Client: My target is an XRE family transcriptional regulator from Eubacteriales, possibly just one domain of it. The site is mostly helical, with adjoining loops, and the binder is a nanobody.

Target: MKAKYIGERITELRLKMEVSEYQMSYDLGHNKNYIRAITSGRSLPSVTGLFDIIDYFGLTPSEFFDTDYWNDMSEDL

Starting binder: QVQLVESGGGLVQAGGSLRLSCAASGFIFSRLWAHWYRQAPGKEREWVAAITPDGKYTHYADSVKGRFTISRDNAKNTVYLQMNSLKPEDTAVYYCNVVEVLRGGGLEDYWGQGTQVTVSS

Predicted complex (target, then binder):
Amino acid sequence: MKAKYIGERITELRLKMEVSEYQMSYDLGHNKNYIRAITSGRSLPSVTGLFDIIDYFGLTPSEFFDTDYWNDMSEDL
Amino acid sequence: QVQLVESGGGLVQAGGSLRLSCAASGFIFSRLWAHWYRQAPGKEREWVAAITPDGKYTHYADSVKGRFTISRDNAKNTVYLQMNSLKPEDTAVYYCNVVEVLRGGGLEDYWGQGTQVTVSS
Repeated sequence: MKAKYIGERITELRLKMEVSEYQMSYDLGHNKNYIRAITSGRSLPSVTGLFDIIDYFGLTPSEFFDTDYWNDMSEDL
Repeated sequence: QVQLVESGGGLVQAGGSLRLSCAASGFIFSRLWAHWYRQAPGKEREWVAAITPDGKYTHYADSVKGRFTISRDNAKNTVYLQMNSLKPEDTAVYYCNVVEVLRGGGLEDYWGQGTQVTVSS
């Protein structure tokens, strides 16, 4: 659902940007498994951690969430 | 118009150096993830290097680590590839790529026309 979106969006952007989960975790100043834990669904980032991830991709928060999948999910509410 | 133009390719002997440039126009380049790719004759295009929009993080294919350095100058809307200790296997057409995130979530690639690098033994 909404938590799954975060992991899937990170994976989509990360694959397009040609960066591994381990390298991205290291770049963000976390242990090597940080991104994997988020994308596998084992954990969620903190609010600050999410904004750091969004900044890493060079996006605004609105750009991270302005997708057809997310917008369709919110419509159901 | 939106355009990427590579330059700096040429013929060089093994062990030599070249610096490639990719000039962007029509973009807010400082917000885009930039890459170098290369394609040797008869082979599939392969990723070489990446740089984050702010230039803070760089990543490299194993085959070029320690020899190539990607950098960017966002004031000039330009990305660079410094290639040192060149080998004949580095011979390829080198392409600049940027990725734009579209409204609705689509990811759009933009490519330059490429610059030839030839490394003789």

Consultant: No binder here has been made or tested; all structures and binding effects are predictions. Numbering runs sequentially along each chain, without an antibody scheme. Replaced residues are the binder's, and the partners they touch are the target's. Each step modifies the template, our best design so far.

Client: His35 in CDR1 rests against Met17 and Glu18. In CDR3, Gly104 and Gly105 hydrogen-bond to the backbone around Asp66, and Leu107 touches Glu12, Leu13 and Lys16. Is the binder improved by H35Y, G104Y, G105Y and L107I?

Consultant: It appears not; predicted binding worsens greatly. No reliable pose emerges. Three added rings may crowd the interface, but no single replacement can be blamed.

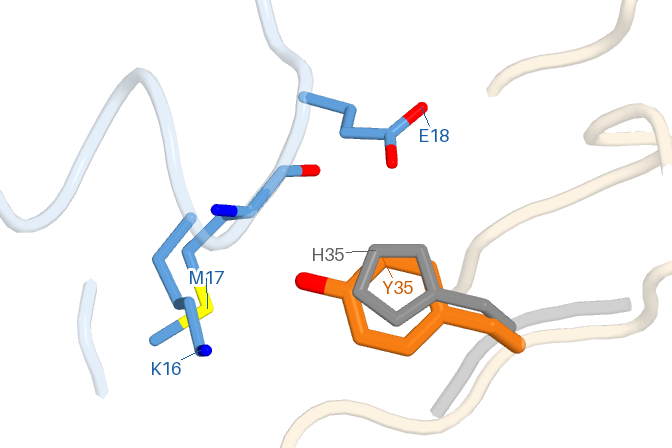
H35Y beside target Lys16, Met17 and Glu18, with the old side chain gray, the new orange and the target blue. The close-ups each come from a single predicted structure, whose polar contacts are dashed; the description keeps to bonds found in a majority of the models.

Client: Gly105 also bonds through its backbone to Arg9. Could you tell me whether G105Q alone improves affinity?

Consultant: No, predicted affinity drops. Glutamine only grazes Asp66 and Asp68. Glycine's flexibility probably helps this loop form its backbone bonds.

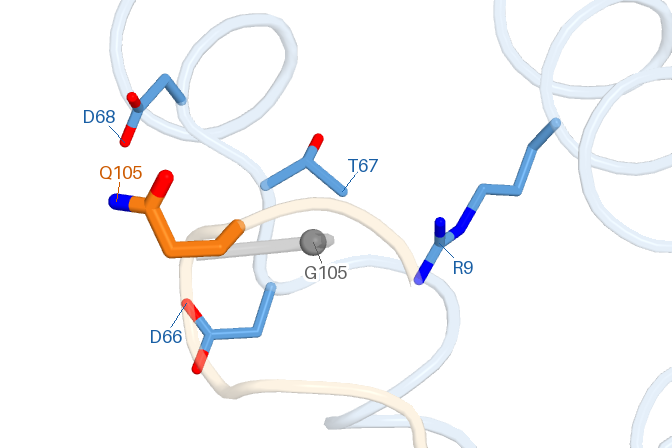
G105Q with target Arg9, Asp66, Thr67 and Asp68.

Client: In CDR2, Ala50 brushes Met17, while His59 touches Val19 and Gln23 and hydrogen-bonds to Asp27 and Tyr56. Would H35L, A50V, H59I and G105D make binding worse or better?

Consultant: Far worse, by prediction, with no dependable pose. Losing both histidines' polar rings may contribute.

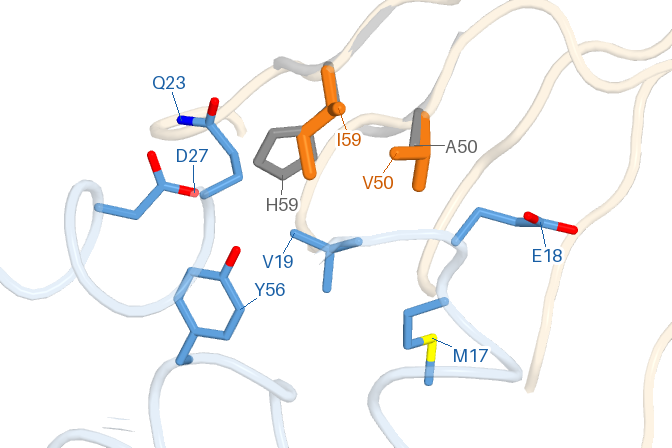
H59I and A50V, overlaid on the earlier pose, with target Met17, Val19, Gln23, Asp27 and Tyr56.

Client: Asp109 in CDR3 forms a salt bridge with Lys16. What happens with D109F?

Consultant: Predicted binding deteriorates. The ring lies against Lys16 but cannot pair with its charge, and binder Val99 and Leu107 lose contacts, suggesting a disturbed loop.

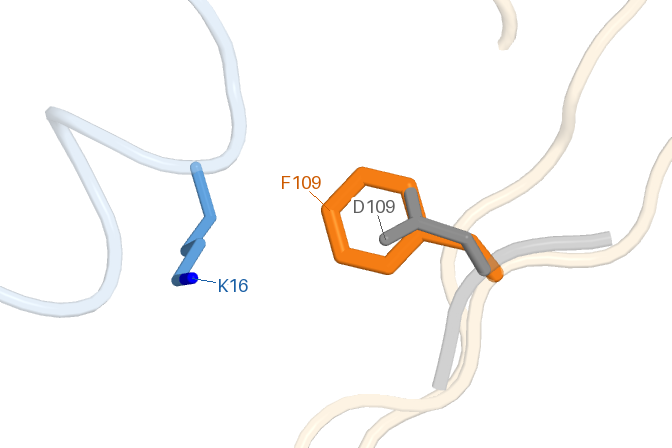
D109F with target Lys16.

Client: Val101 in CDR3 touches Leu59. Is V101Y favourable or unfavourable?

Consultant: Neither; it looks neutral in the prediction. Tyrosine keeps Leu59, reaches Glu63 and hydrogen-bonds to the backbone of Glu63 and Asp66. Those additions bring no evident gain, so the template stays.

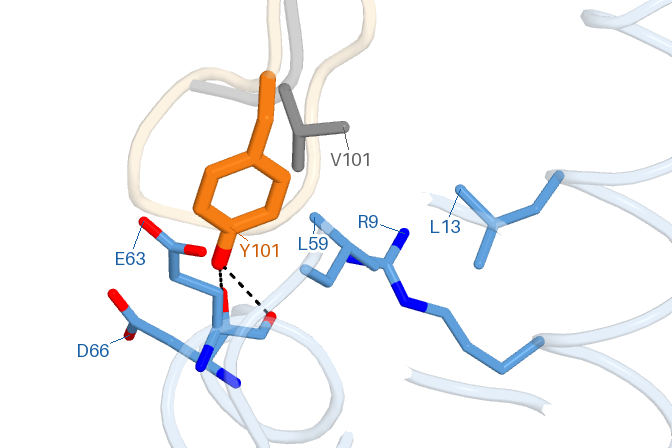
V101Y with target Leu59, Glu63 and Asp66.

Client: Val99 in CDR3 leans on Lys16. Is the binder improved by V99K?

Consultant: It appears so in the prediction, and this becomes the template. Lysine still touches Lys16. Binder Trp33 gains a hydrogen bond to the target Tyr56 backbone and Val101 reaches Glu63, although both CDR3 glycines lose their bonds to Asp66. The benefit may come from this resettling, since no salt bridge appears.

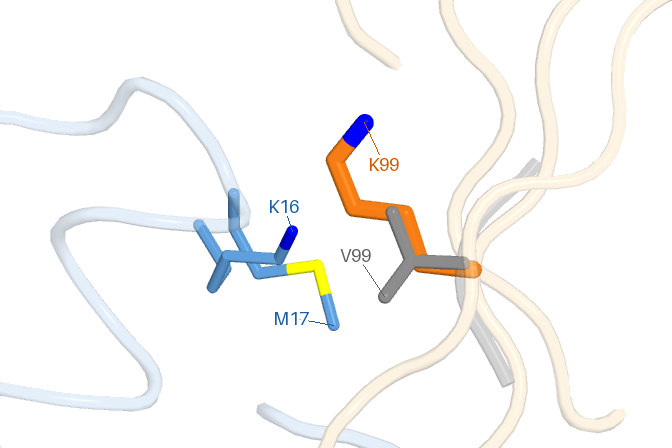
V99K with target Lys16 and Met17.

Client: In CDR2, Tyr57 touches Asp27 and Tyr56 and bonds to the Asp27 backbone; Thr58 has no lasting contact. Do Y57F and T58S improve affinity?

Consultant: Yes, predicted affinity improves, and both join the template. Phenylalanine keeps only the Asp27 packing, and serine makes no stable contact. The hydroxyl seems dispensable, but the contacts don't explain the gain.

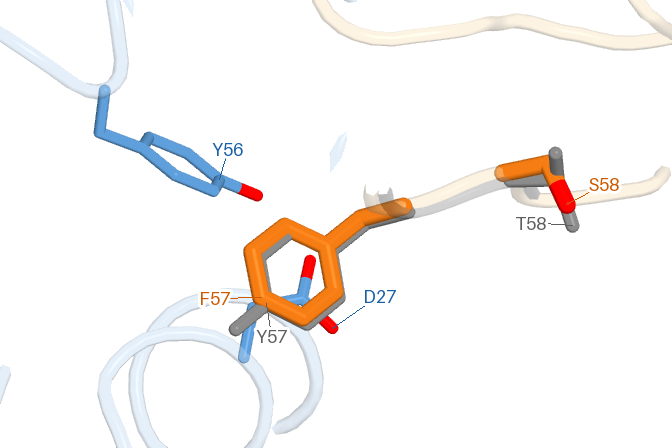
Y57F and T58S with target Asp27 and Tyr56.

Client: Binder Phe57 now touches Asp27, and Lys99 touches Lys16. Would F57Y with K99V be worse or better?

Consultant: Much worse, as modelled. Tyrosine regains its old contacts and valine touches Lys16 and Met17, while binder Val101 loses Glu63. This fits the earlier benefit of Lys99, though the two reversions aren't separated.

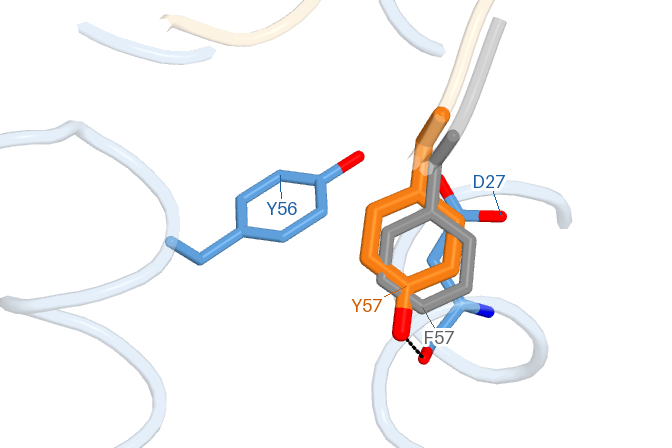
F57Y with target Asp27 and Tyr56.

Client: Gly105 retains just its backbone bond to Arg9. What happens with G105Q on this template?

Consultant: Binding is expected to deteriorate. Glutamine finds no lasting partner, so the bond is apparently lost without compensation.

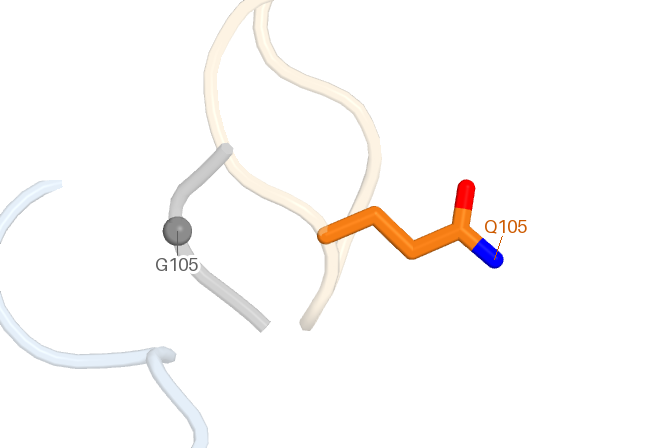
G105Q, with the old binder overlaid on the new pose and no target residue near enough to draw.

Client: Is G105D, at that same glycine, favourable or unfavourable?

Consultant: Unfavourable, by prediction. Aspartate touches Thr67 but loses the Arg9 bond and sits near Glu12 and Asp68, where like charges probably repel.

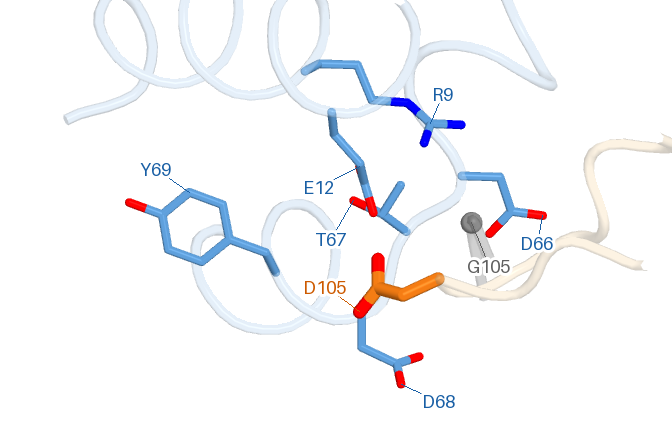
G105D with target Arg9, Glu12, Thr67 and Asp68.

Client: Leu32 in CDR1 has no stable target contact. Is the binder improved by L32G?

Consultant: It appears not; predicted binding worsens sharply. Glycine makes no contact either, but neighbouring Trp33 shifts its backbone partner from target Tyr56 to target Phe57, and CDR3 loses contacts. Leucine may brace the binding loops.

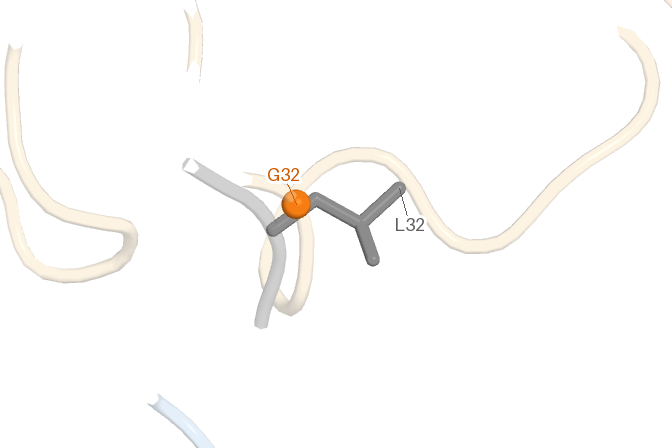
L32G, with no target residue near enough to draw.

Client: Trp33 in CDR1 covers target Met17, Val19, Tyr56 and Phe57. His35 touches Met17 and Glu18 and bonds to the Met17 backbone, binder Phe57 meets Asp27, and Leu107 meets Leu13 and Lys16. Do W33F, H35Q, F57H and L107E improve affinity?

Consultant: No, predicted affinity drops steeply. Phe33 keeps only Met17, and Gln35 is barely in contact. His57 bonds to the Asp27 backbone and Glu107 forms a salt bridge with Lys16, but these apparently cannot offset the lost packing.

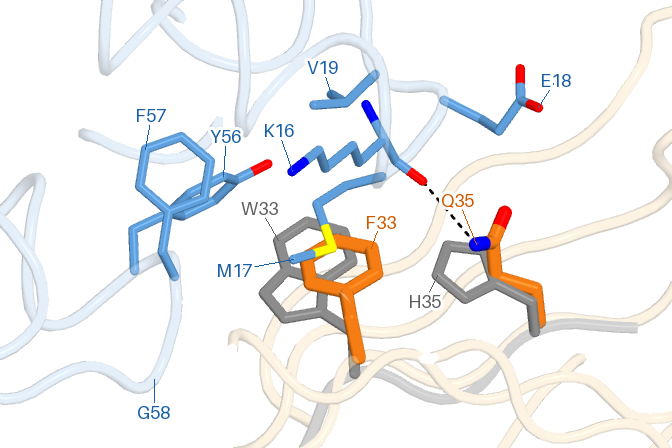
W33F and H35Q with target Met17, Glu18, Val19, Tyr56 and Phe57.

Client: Would H35T alone, at that histidine against Met17 and Glu18, be worse or better?

Consultant: Far worse in the prediction. Threonine holds neither partner. Histidine probably supplies the right combination of reach, flat shape and hydrogen bonding.

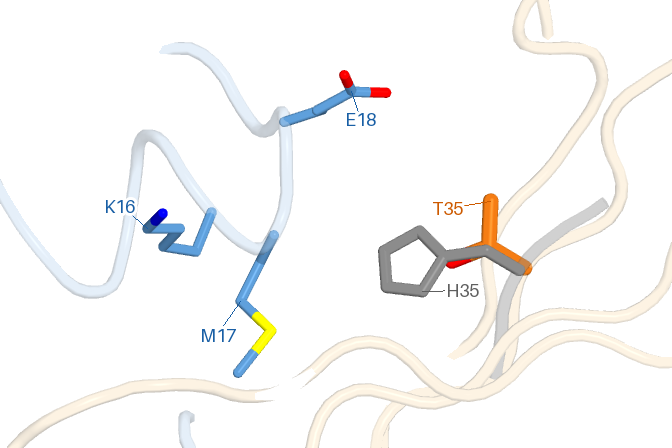
H35T with target Lys16, Met17 and Glu18.

Client: What happens with L107R, where leucine lies on Leu13 and Lys16?

Consultant: Predicted binding deteriorates badly. Arginine keeps Lys16 but loses Leu13, and binder Gly105 lets go of Arg9. This spot seems to prefer a hydrophobic side chain to either charge.

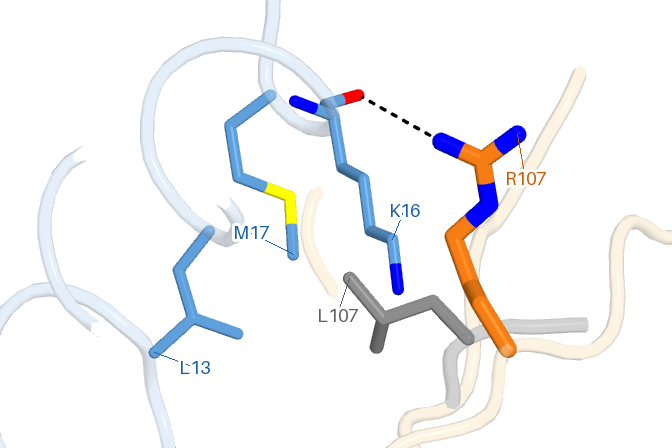
L107R with target Leu13, Lys16 and Met17.

Client: Arg31 in CDR1 pairs with Glu63, and Pro53 in CDR2 grazes Tyr56 and Gly58. Gly104 and Gly105 make backbone bonds to Asp68 and Arg9 respectively. Are R31K, P53R, G104P and G105R favourable or unfavourable?

Consultant: Strongly unfavourable, as computed. Arg53 and Arg105 form salt bridges with Asp55 and Asp68, and Pro104 touches Asp66, but Lys31 loses Glu63. That loss or a stiffened CDR3 could outweigh the new charge pairs.

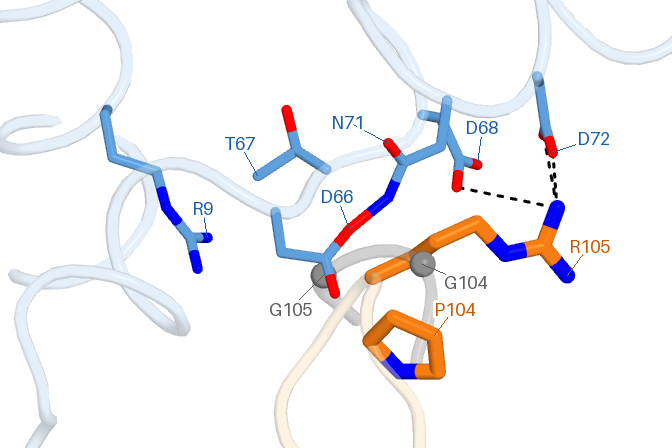
G105R and G104P with target Arg9, Asp66, Thr67 and Asp68.

Client: Trp33 spans its hydrophobic patch and bonds to the target Tyr56 backbone. Is the binder improved by W33Y?

Consultant: It appears not; modelled binding worsens greatly. Tyrosine keeps only Met17, as phenylalanine did. Tryptophan's double ring and its NH probably provide coverage and bonding that a single ring cannot match.

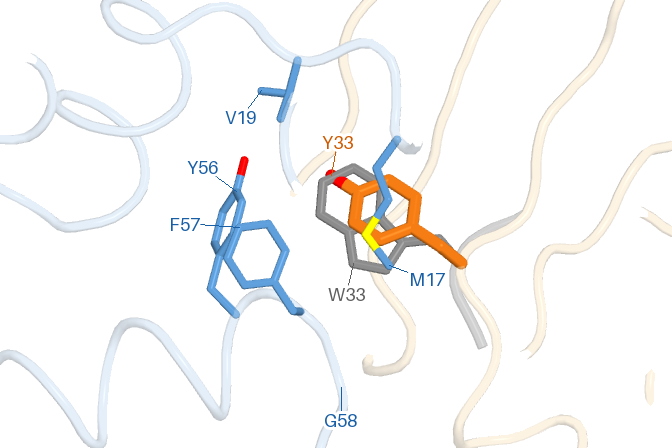
W33Y with target Met17, Val19, Tyr56 and Phe57.

Client: Asp109 no longer has a persistent target contact. Does D109Q improve affinity?

Consultant: No, predicted affinity drops. Glutamine has none either, yet binder Val101, Gly105 and Leu107 each lose a contact. As with D109F, removing the acid may unsettle CDR3.

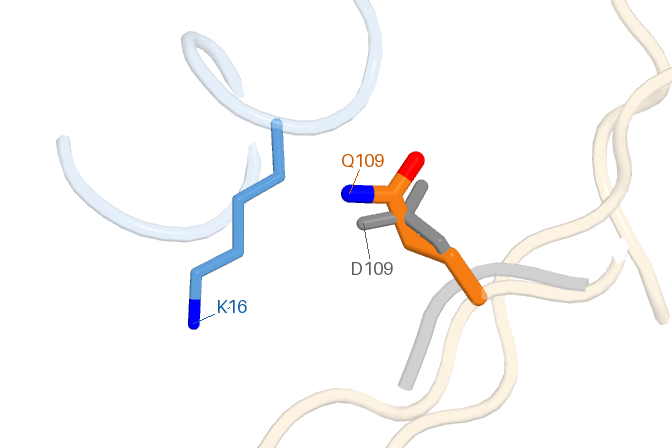
D109Q with target Lys16.

Client: Pro53 grazes Tyr56 and Gly58, Val101 touches Leu59 and Glu63, Leu102 in CDR3 has no steady partner, and Gly105 bonds to Arg9. Would P53Q, V101Y, L102V and G105Q be worse or better?

Consultant: Better, by prediction, and all four enter the template. Gln53 hydrogen-bonds to the Asp55 backbone. Tyr101 touches Leu59, Glu63 and Asp66 and hydrogen-bonds to Asp66. Val102 and Gln105 make no lasting contact. The new bonds may offset losing Arg9, but on earlier templates V101Y alone is neutral and G105Q alone harmful, so credit belongs to the combination.

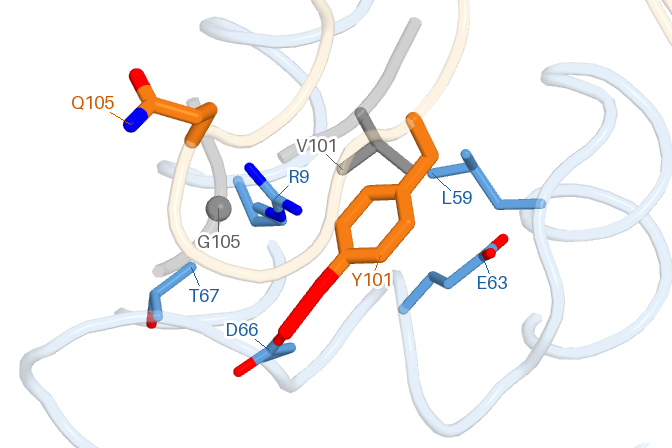
V101Y and G105Q with target Arg9, Leu59, Glu63 and Asp66.

Client: Arg31 now just brushes Gly58. Trp33 covers Met17, Val19 and Tyr56, Gln53 bonds to Asp55, and His59 touches Val19 and Gln23. What happens with R31F, W33V, Q53I and H59F?

Consultant: Predicted binding deteriorates severely, leaving no trustworthy pose. Losing tryptophan is a plausible cause, given W33Y, though the others may contribute.

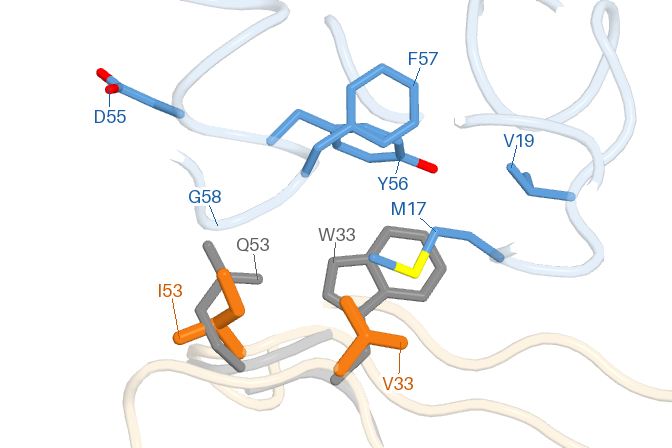
W33V and Q53I, overlaid on the earlier pose, with target Met17, Val19, Asp55 and Tyr56.

Client: Which design is best overall?

Consultant: The one carrying P53Q, Y57F, T58S, V99K, V101Y, L102V and G105Q. It is predicted to bind far better than the start, with a confidently modelled interface.

Final binder: QVQLVESGGGLVQAGGSLRLSCAASGFIFSRLWAHWYRQAPGKEREWVAAITQDGKFSHYADSVKGRFTISRDNAKNTVYLQMNSLKPEDTAVYYCNVKEYVRGQGLEDYWGQGTQVTVSS

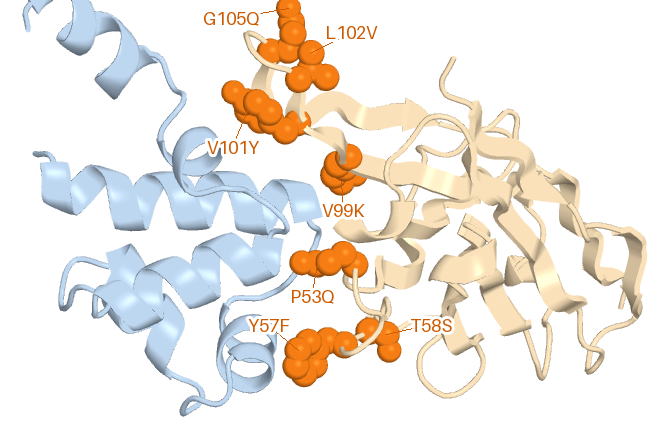
The final complex, target pale blue and binder pale orange, with side chains that differ from the start as orange spheres.

Client: What does this target want from a binder?

Consultant: The predictions favor close packing around target Met17: tryptophan at binder position 33, histidine at 35, lysine at 99 and hydrophobic leucine at 107. Framework Tyr37 and Trp47 hold target Glu18, though neither is varied. Around that core, the best design sets Phe57 against Asp27, His59 against Val19 and Gln23, and hydrogen-bonding Gln53 and Tyr101 against Asp55 and Asp66.

They also favor keeping binder Leu32 and Asp109, which may support the loops. Avoid smaller side chains at 33 and 35, charge at 107, and an acid at 105, where even glutamine is carried only alongside other replacements. New salt bridges do not appear to guarantee better binding.